# Editing an antibody Fv against an Mrr domain protein

The target is a restriction endonuclease type IV Mrr domain-containing protein, possibly a single domain of it.

Target sequence: MANANSENRRVGRKFQELVQMILKEKYNTYFEQEAAIPIGRPPKDHKFDLANTDRSIVAECKCYKWTESENVPSAKLMGLNEAVFYFGFLPDGTKKILCMKKAVSPGKSETLAEYYVRVYGHLLRDISVFEISDEGTIKVIRSGAAE

Starting Fv, with heavy (H:) and light (L:) chains each numbered sequentially: VH: QVQLQESGPGLVKPSETLSLTCTVSGGSVSSSDYYWGWIRQPPGKGLEWIGSIKLSRFIYYNPSLKSRVTISVDTSKNQFSLKMNSMTAADTAVYYCARLINRIDDDGIFHLGRAIDYWGQGTLVTVSS VL: QSALTQPPSVSGAPGQRVAISCTGSSAKDSNYPHIHWYQQLPRTAPKLLIYGDGSRASGVPDRFSGSQSGTSASLVITGLQPEDEADYFCQSLDVSLNASVFGTGTKVTVL

Every structure and binding outcome here comes from computational prediction, and none is measured.

## Trial 1: H:F58Y

H:Phe58, in CDR-H2, rests against the target loop formed by Asn28, Thr29 and Tyr30. The edit adds a hydroxyl to its ring.

This is predicted to be harmful, so the starting design remains the baseline. H:Tyr58 forms a hydrogen bond to the backbone of target Asn28 but gives up the packing along the loop. The new bond probably does not repay the loss of that broad contact.

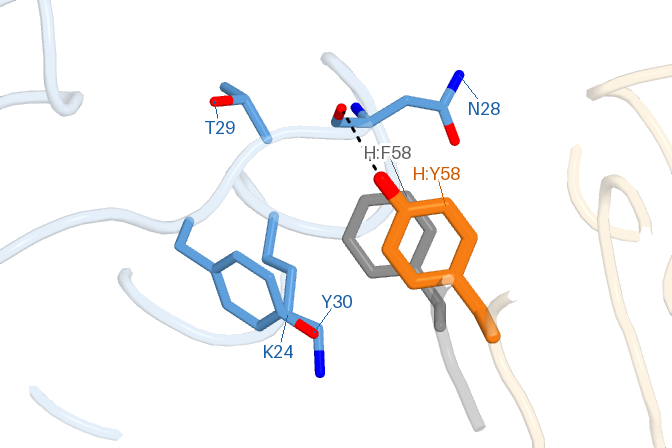
H:F58Y beside target Lys24, Asn28, Thr29 and Tyr30, with the old side chain in gray, the new in orange and target residues in blue. The close-ups each come from a single predicted structure, whose polar contacts are dashed; the text follows the consensus of the predictions, so the two can differ.

## Trial 2: H:L55Q

H:Leu55, also in CDR-H2, leans on target Asn28. Glutamine replaces its nonpolar tip with an amide.

The modelled interface improves, and H:L55Q enters the baseline. H:Gln55 hydrogen-bonds to Asn28. Elsewhere, the H:Arg57 backbone gains a hydrogen bond to target Tyr30 and L:His34 gains one to target Thr137, while the H:Ser32 backbone loses its bond to Asn28. An amide can both donate and accept hydrogen bonds, which likely makes it a better partner for asparagine than leucine is.

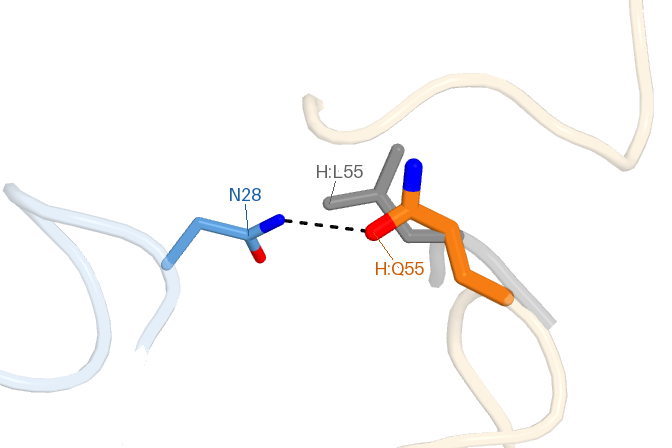
H:L55Q with target Asn28.

## Trial 3: H:Y35K and H:F58L

H:Tyr35, in CDR-H1, lies against Glu25 of the target helix and hydrogen-bonds to it. H:Phe58 now covers target Lys24 as well as the Asn28–Tyr30 loop. Each edit removes an aromatic ring.

Together they are predicted to be severely damaging, and neither is kept. The variant cannot be placed reliably on the target, so there are no new contacts to read. Lysine could in principle pair with Glu25, but flexible aliphatic side chains may fail to reproduce the flat surfaces of the rings. Either edit could be responsible.

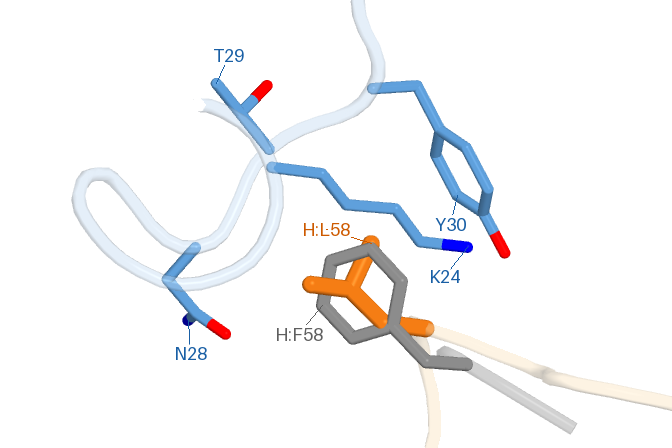
H:F58L with target Lys24, Asn28, Thr29 and Tyr30.

## Trial 4: H:I101T

H:Ile101 sits in CDR-H3 and has no persistent contact with the target. Threonine is smaller and more polar.

The edit is predicted to impair binding and is dropped. H:Thr101 does not engage the target either, but hydrogen bonds vanish further along the loop. These include the backbone pairings of H:Phe110 with target Ile138 and H:Leu112 with target Gly136, and the bond from H:His111 to target Thr137. The isoleucine may help hold CDR-H3 in the shape needed to run alongside this target strand.

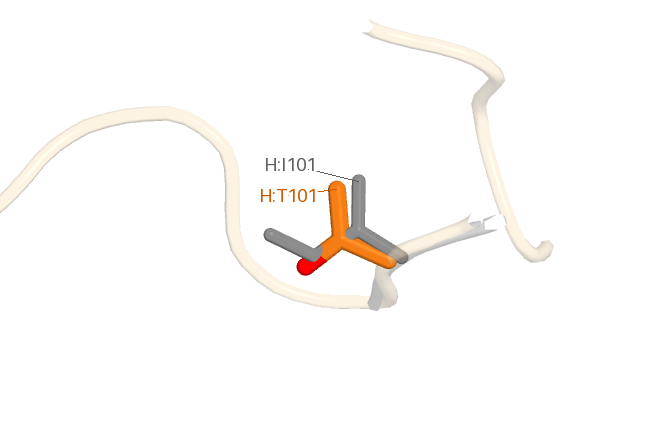
H:I101T, with no target residue near enough to be drawn.

## Trial 5: L:H34F

L:His34, in CDR-L1, touches target Glu135 and hydrogen-bonds to its backbone and to Thr137. Phenylalanine offers a ring without the polar nitrogens.

The modelled interface deteriorates, and the baseline stands. L:Phe34 lies against Glu135 and Thr137 and pairs with Glu135 through the backbone, but its side chain cannot hydrogen-bond. H:His111 also loses its bond to Thr137, and added packing by H:Ile109 and L:Asp29 does not make up the difference. A bulky nonpolar ring seems a poor fit at this polar edge.

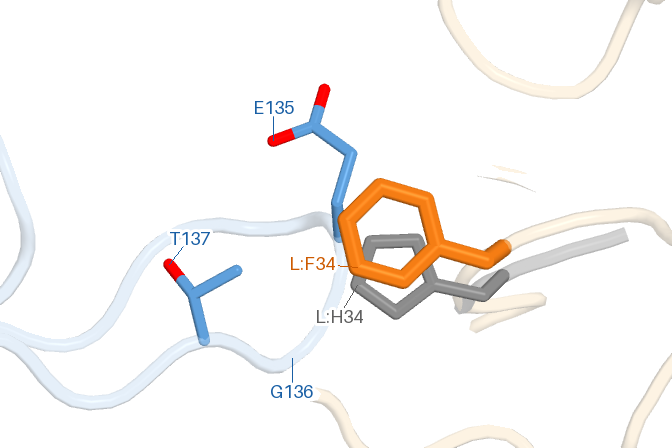
L:H34F with target Glu135, Gly136 and Thr137.

## Trial 6: H:L112T

H:Leu112, in CDR-H3, nestles against target Met21, Ile22 and Gly136 and pairs with the Gly136 backbone. Threonine shortens the side chain and introduces a hydroxyl.

This is predicted to be strongly harmful, so leucine stays. No dependable binding arrangement emerges for the variant. The site between the target's helix and strand is largely hydrophobic, and the likely cost is burying a hydroxyl there without a partner.

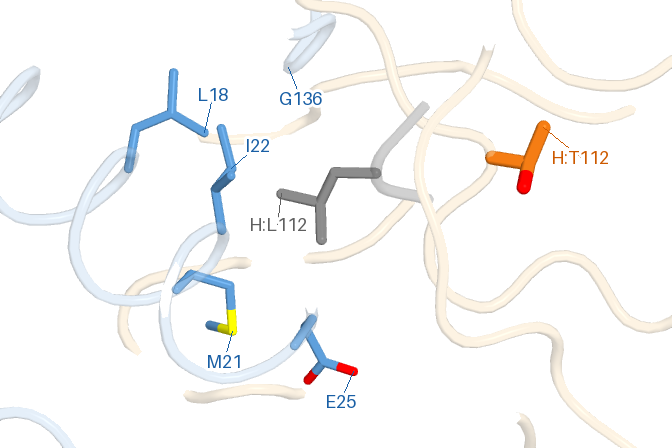
H:L112T overlaid on the baseline's pose, with target Leu18, Met21, Ile22, Glu25 and Gly136.

## Trial 7: L:N31Q and L:N98D

L:Asn31, in CDR-L1, touches target Lys14, and L:Asn98, in CDR-L3, touches target Met21. The first edit lengthens an amide side chain, and the second adds a negative charge.

The pair is predicted to be advantageous, and both join the baseline. L:Gln31 keeps its contact with Lys14 and adds a hydrogen bond to that residue's backbone. L:Asp98 stays against Met21 and forms a salt bridge with target Lys24. L:Lys28 and L:Gln68 pick up contacts with target Arg10 and Glu135 respectively, while L:Asp29 loses its salt bridge to Arg10. Longer reach and a complementary charge are both plausible benefits, but their shares cannot be separated.

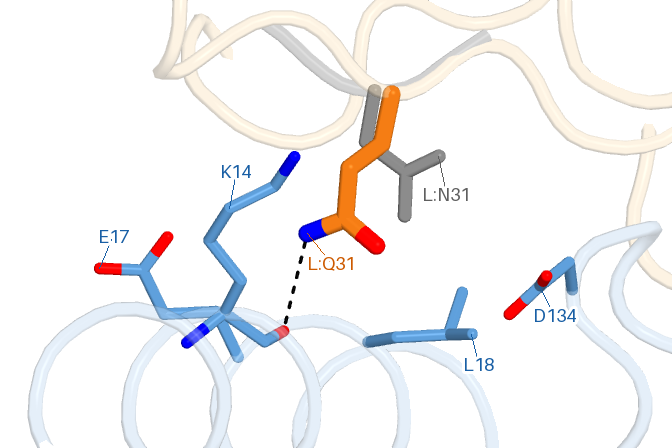
L:N31Q with target Lys14, Glu17, Leu18 and Asp134.

## Trial 8: H:L112V, L:P33L and L:H34G

H:Leu112 contacts target Met21, Ile22, Glu25 and Gly136. In CDR-L1, L:Pro33 rests on target Glu135, and L:His34 hydrogen-bonds to Glu135 and Thr137. The edits trim the leucine, replace the proline with a larger hydrophobe and remove the histidine side chain.

The combination is predicted to improve binding, and all three edits are carried forward. H:Val112 keeps Ile22, Glu25 and the backbone bond to Gly136. L:Leu33 spreads across target Leu18, Glu135 and Gly136, while L:Gly34 only grazes Glu135. H:Ile109 gains packing against target Thr137 and Lys139, and L:Lys28 gains a salt bridge to target Glu7, though H:His111 loses its bond to Thr137.

The new leucine may cover hydrophobic surface that the smaller neighbors make accessible, but no edit can be credited alone. Valine is nearly the same shape as threonine, which suggests that polarity, more than size, was the problem in trial 6.

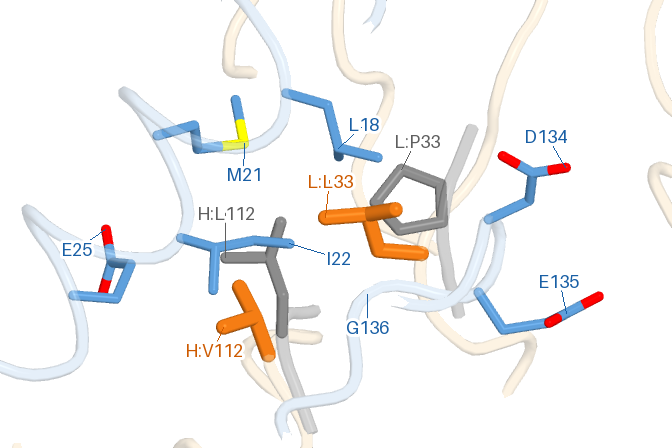
H:L112V and L:P33L with target Leu18, Met21, Ile22, Glu25, Asp134, Glu135 and Gly136.

## Trial 9: H:F110Y and H:R114Q

Both positions lie in CDR-H3. H:Phe110 contacts target Glu25, Lys26 and Ile138 and pairs with the Ile138 backbone. H:Arg114 forms a salt bridge with Glu25, though it also sits near the positive charge of target Lys24.

The modelled interface deteriorates sharply, and the baseline is unchanged. H:Tyr110 keeps Lys26 and Ile138 but leaves Glu25, which H:Gln114 hardly reaches. The Fv shifts on the target, and H:Val112 loses its backbone bond to Gly136. H:Lys54 picks up a salt bridge to Glu25, evidently without compensating. Losing the arginine's charge pairing is a plausible cause, although the added hydroxyl may contribute.

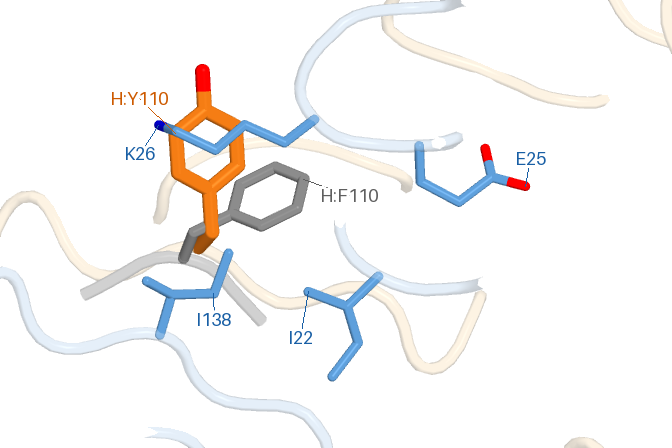
H:F110Y with target Ile22, Glu25, Lys26 and Ile138.

## Trial 10: H:S32Q, H:Q55A and L:K28Q

H:Ser32, in CDR-H1, only brushes target Asn28, while H:Gln55 hydrogen-bonds to it. L:Lys28, in CDR-L1, forms a salt bridge with target Glu7 and lies against the like-charged Arg10.

This set is predicted to be highly damaging and is discarded. H:Gln32 remains marginal, and H:Ala55 has no lasting target contact. L:Gln28 trades the salt bridge for hydrogen bonds to Arg10 and, through its backbone, to target Lys14. H:Lys54 turns from Asn28 to Glu25, and H:Arg57 loses its bond to Tyr30. A loosened CDR-H2 grip on the target loop would fit trial 2, but the other edits may share the blame.

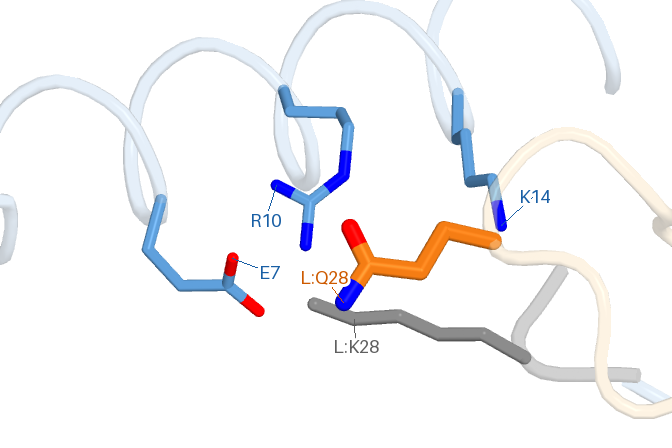
L:K28Q with target Glu7, Arg10 and Lys14.

## Trial 11: H:F58W and H:N102D

H:Phe58 covers target Lys24 and the Asn28–Tyr30 loop, and H:Asn102, in CDR-H3, hydrogen-bonds to target Glu25. One edit enlarges the ring, and the other turns an amide into an acid.

The predicted harm to binding is large, and neither edit is retained. The variant finds no trustworthy placement on the target. Aspartate would put a negative charge beside Glu25 while removing a hydrogen-bond donor, and tryptophan may crowd the loop. Either would be a reasonable explanation.

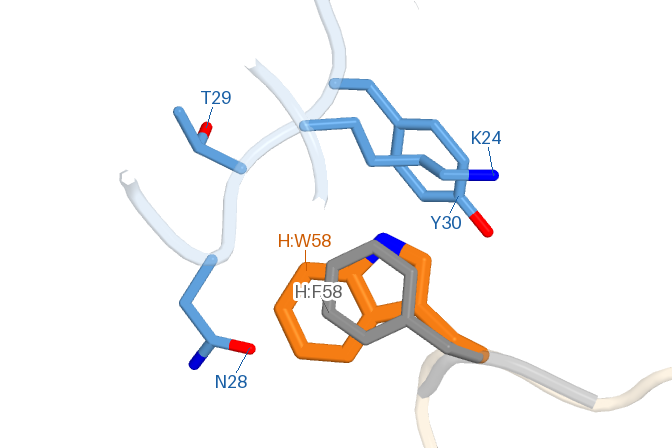
H:F58W overlaid on the baseline's pose, with target Lys24, Asn28, Thr29 and Tyr30.

## Trial 12: H:Y35L and L:Q31Y

H:Tyr35 gives target Glu25 both packing and a hydrogen bond. L:Gln31 now touches target Leu18 and hydrogen-bonds to the backbone of target Asp134.

With these edits the modelled interface deteriorates markedly, so the baseline holds. H:Leu35 makes only glancing contact with Glu25, whereas L:Tyr31 keeps Leu18 and hydrogen-bonds to Asp134. Contacts rearrange elsewhere, including losses of the H:Arg57 bond to Tyr30 and the L:Lys28 bridge to Glu7. Since position 31 stays engaged, the missing H:Tyr35 is the likelier cause, though it is never changed alone.

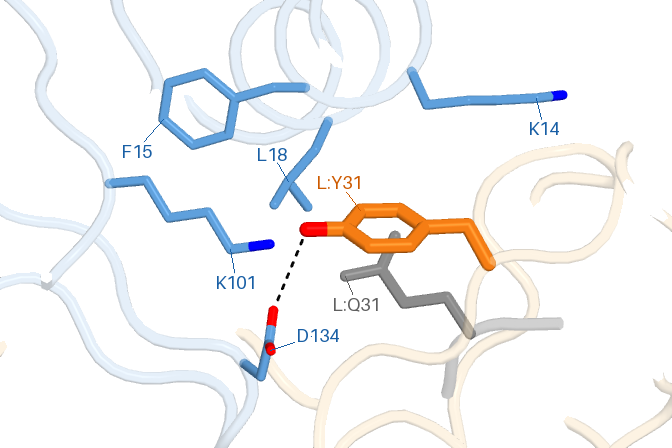
L:Q31Y with target Lys14, Phe15, Leu18, Lys101 and Asp134.

## Trial 13: L:K28H and L:D29H

L:Lys28 forms a salt bridge with target Glu7 and lies beside Arg10. L:Asp29 forms one with Arg10 and touches target Lys14. Histidine leaves both CDR-L1 positions largely uncharged.

The pair is predicted to be tolerated but brings no clear gain, so it is not adopted. L:His28 loses regular contact with the target, and L:His29 only skims Lys14. L:Gln31 gains contact with Lys14, and L:Val95 takes over from L:Leu33 against target Leu18. The salt bridges may be worth little because they lie at the rim, where water competes for charged groups.

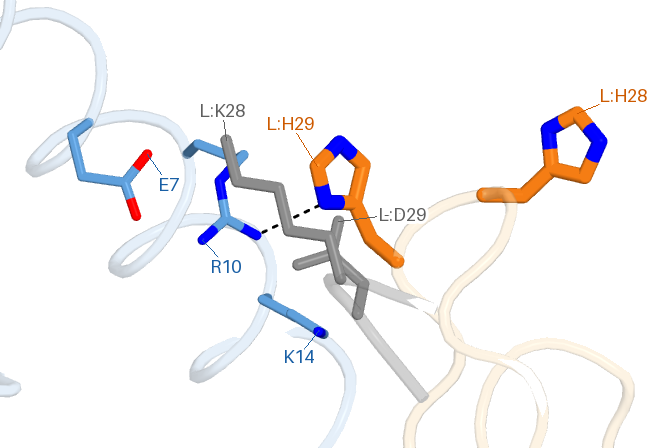
L:D29H and L:K28H with target Glu7, Arg10 and Lys14.

## Trial 14: H:R57S and L:K28H

H:Arg57, in CDR-H2, hydrogen-bonds to the backbone of target Asn28 and uses its own backbone to bond to Tyr30. L:Lys28 contacts target Glu7 and Arg10.

These edits are predicted to impair binding and are left out. H:Ser57 keeps the Tyr30 bond but loses the one to Asn28, and L:His28 again disengages. H:Ile109 and H:His111 lose packing on the target strand, while H:Lys54 gains a salt bridge to Glu25. Because L:K28H was tolerated in trial 13, the shorter side chain at H:57 is the stronger suspect, although L:K28H had a different partner edit there.

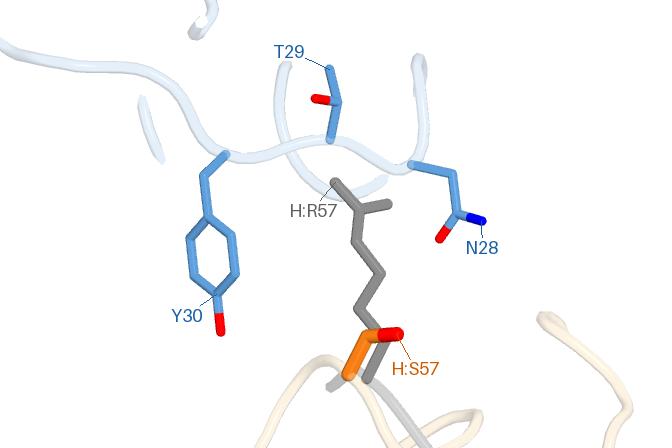
H:R57S with target Asn28, Thr29 and Tyr30.

## The resulting design

The best design is the one from trial 8, carrying H:L55Q, H:L112V, L:N31Q, L:P33L, L:H34G and L:N98D. It is predicted to bind far better than the starting Fv, and its interface is modelled with confidence.

Final sequence: VH: QVQLQESGPGLVKPSETLSLTCTVSGGSVSSSDYYWGWIRQPPGKGLEWIGSIKQSRFIYYNPSLKSRVTISVDTSKNQFSLKMNSMTAADTAVYYCARLINRIDDDGIFHVGRAIDYWGQGTLVTVSS VL: QSALTQPPSVSGAPGQRVAISCTGSSAKDSQYLGIHWYQQLPRTAPKLLIYGDGSRASGVPDRFSGSQSGTSASLVITGLQPEDEADYFCQSLDVSLDASVFGTGTKVTVL

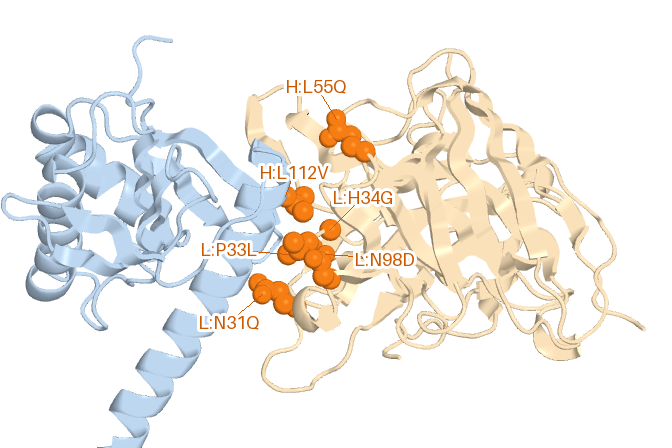
The whole final complex, with the target in pale blue, the binder in pale orange and side chains that differ from the start as orange spheres.

## What this target wants from a binder

The predictions favor surrounding target Glu25 with hydrogen-bond donors and positive charge, supplied by H:Tyr35, H:Asn102 and H:Arg114. Every variant that changes one of these fares much worse, though always alongside another edit. Along the target's Asn28–Tyr30 loop, they favor phenylalanine at H:58 and polar side chains that reach Asn28, such as H:Gln55 and probably H:Arg57.

At the target's Gly136–Ile138 strand, the models favor backbone pairing with H:Phe110 and a nonpolar residue at H:112, apparently supported from within the loop by H:Ile101. On the light chain, the favored combinations place L:Leu33 over target Leu18 with glycine beside it, L:Gln31 near the same patch, and L:Asp98 opposite target Lys24. The charges at L:28 and L:29 appear dispensable when replaced together.

The predictions argue against threonine at H:101 or H:112, tyrosine at H:58 and phenylalanine at L:34. Less directly, they also argue against placing an acid next to target Glu25 or shortening the side chains that reach target Asn28.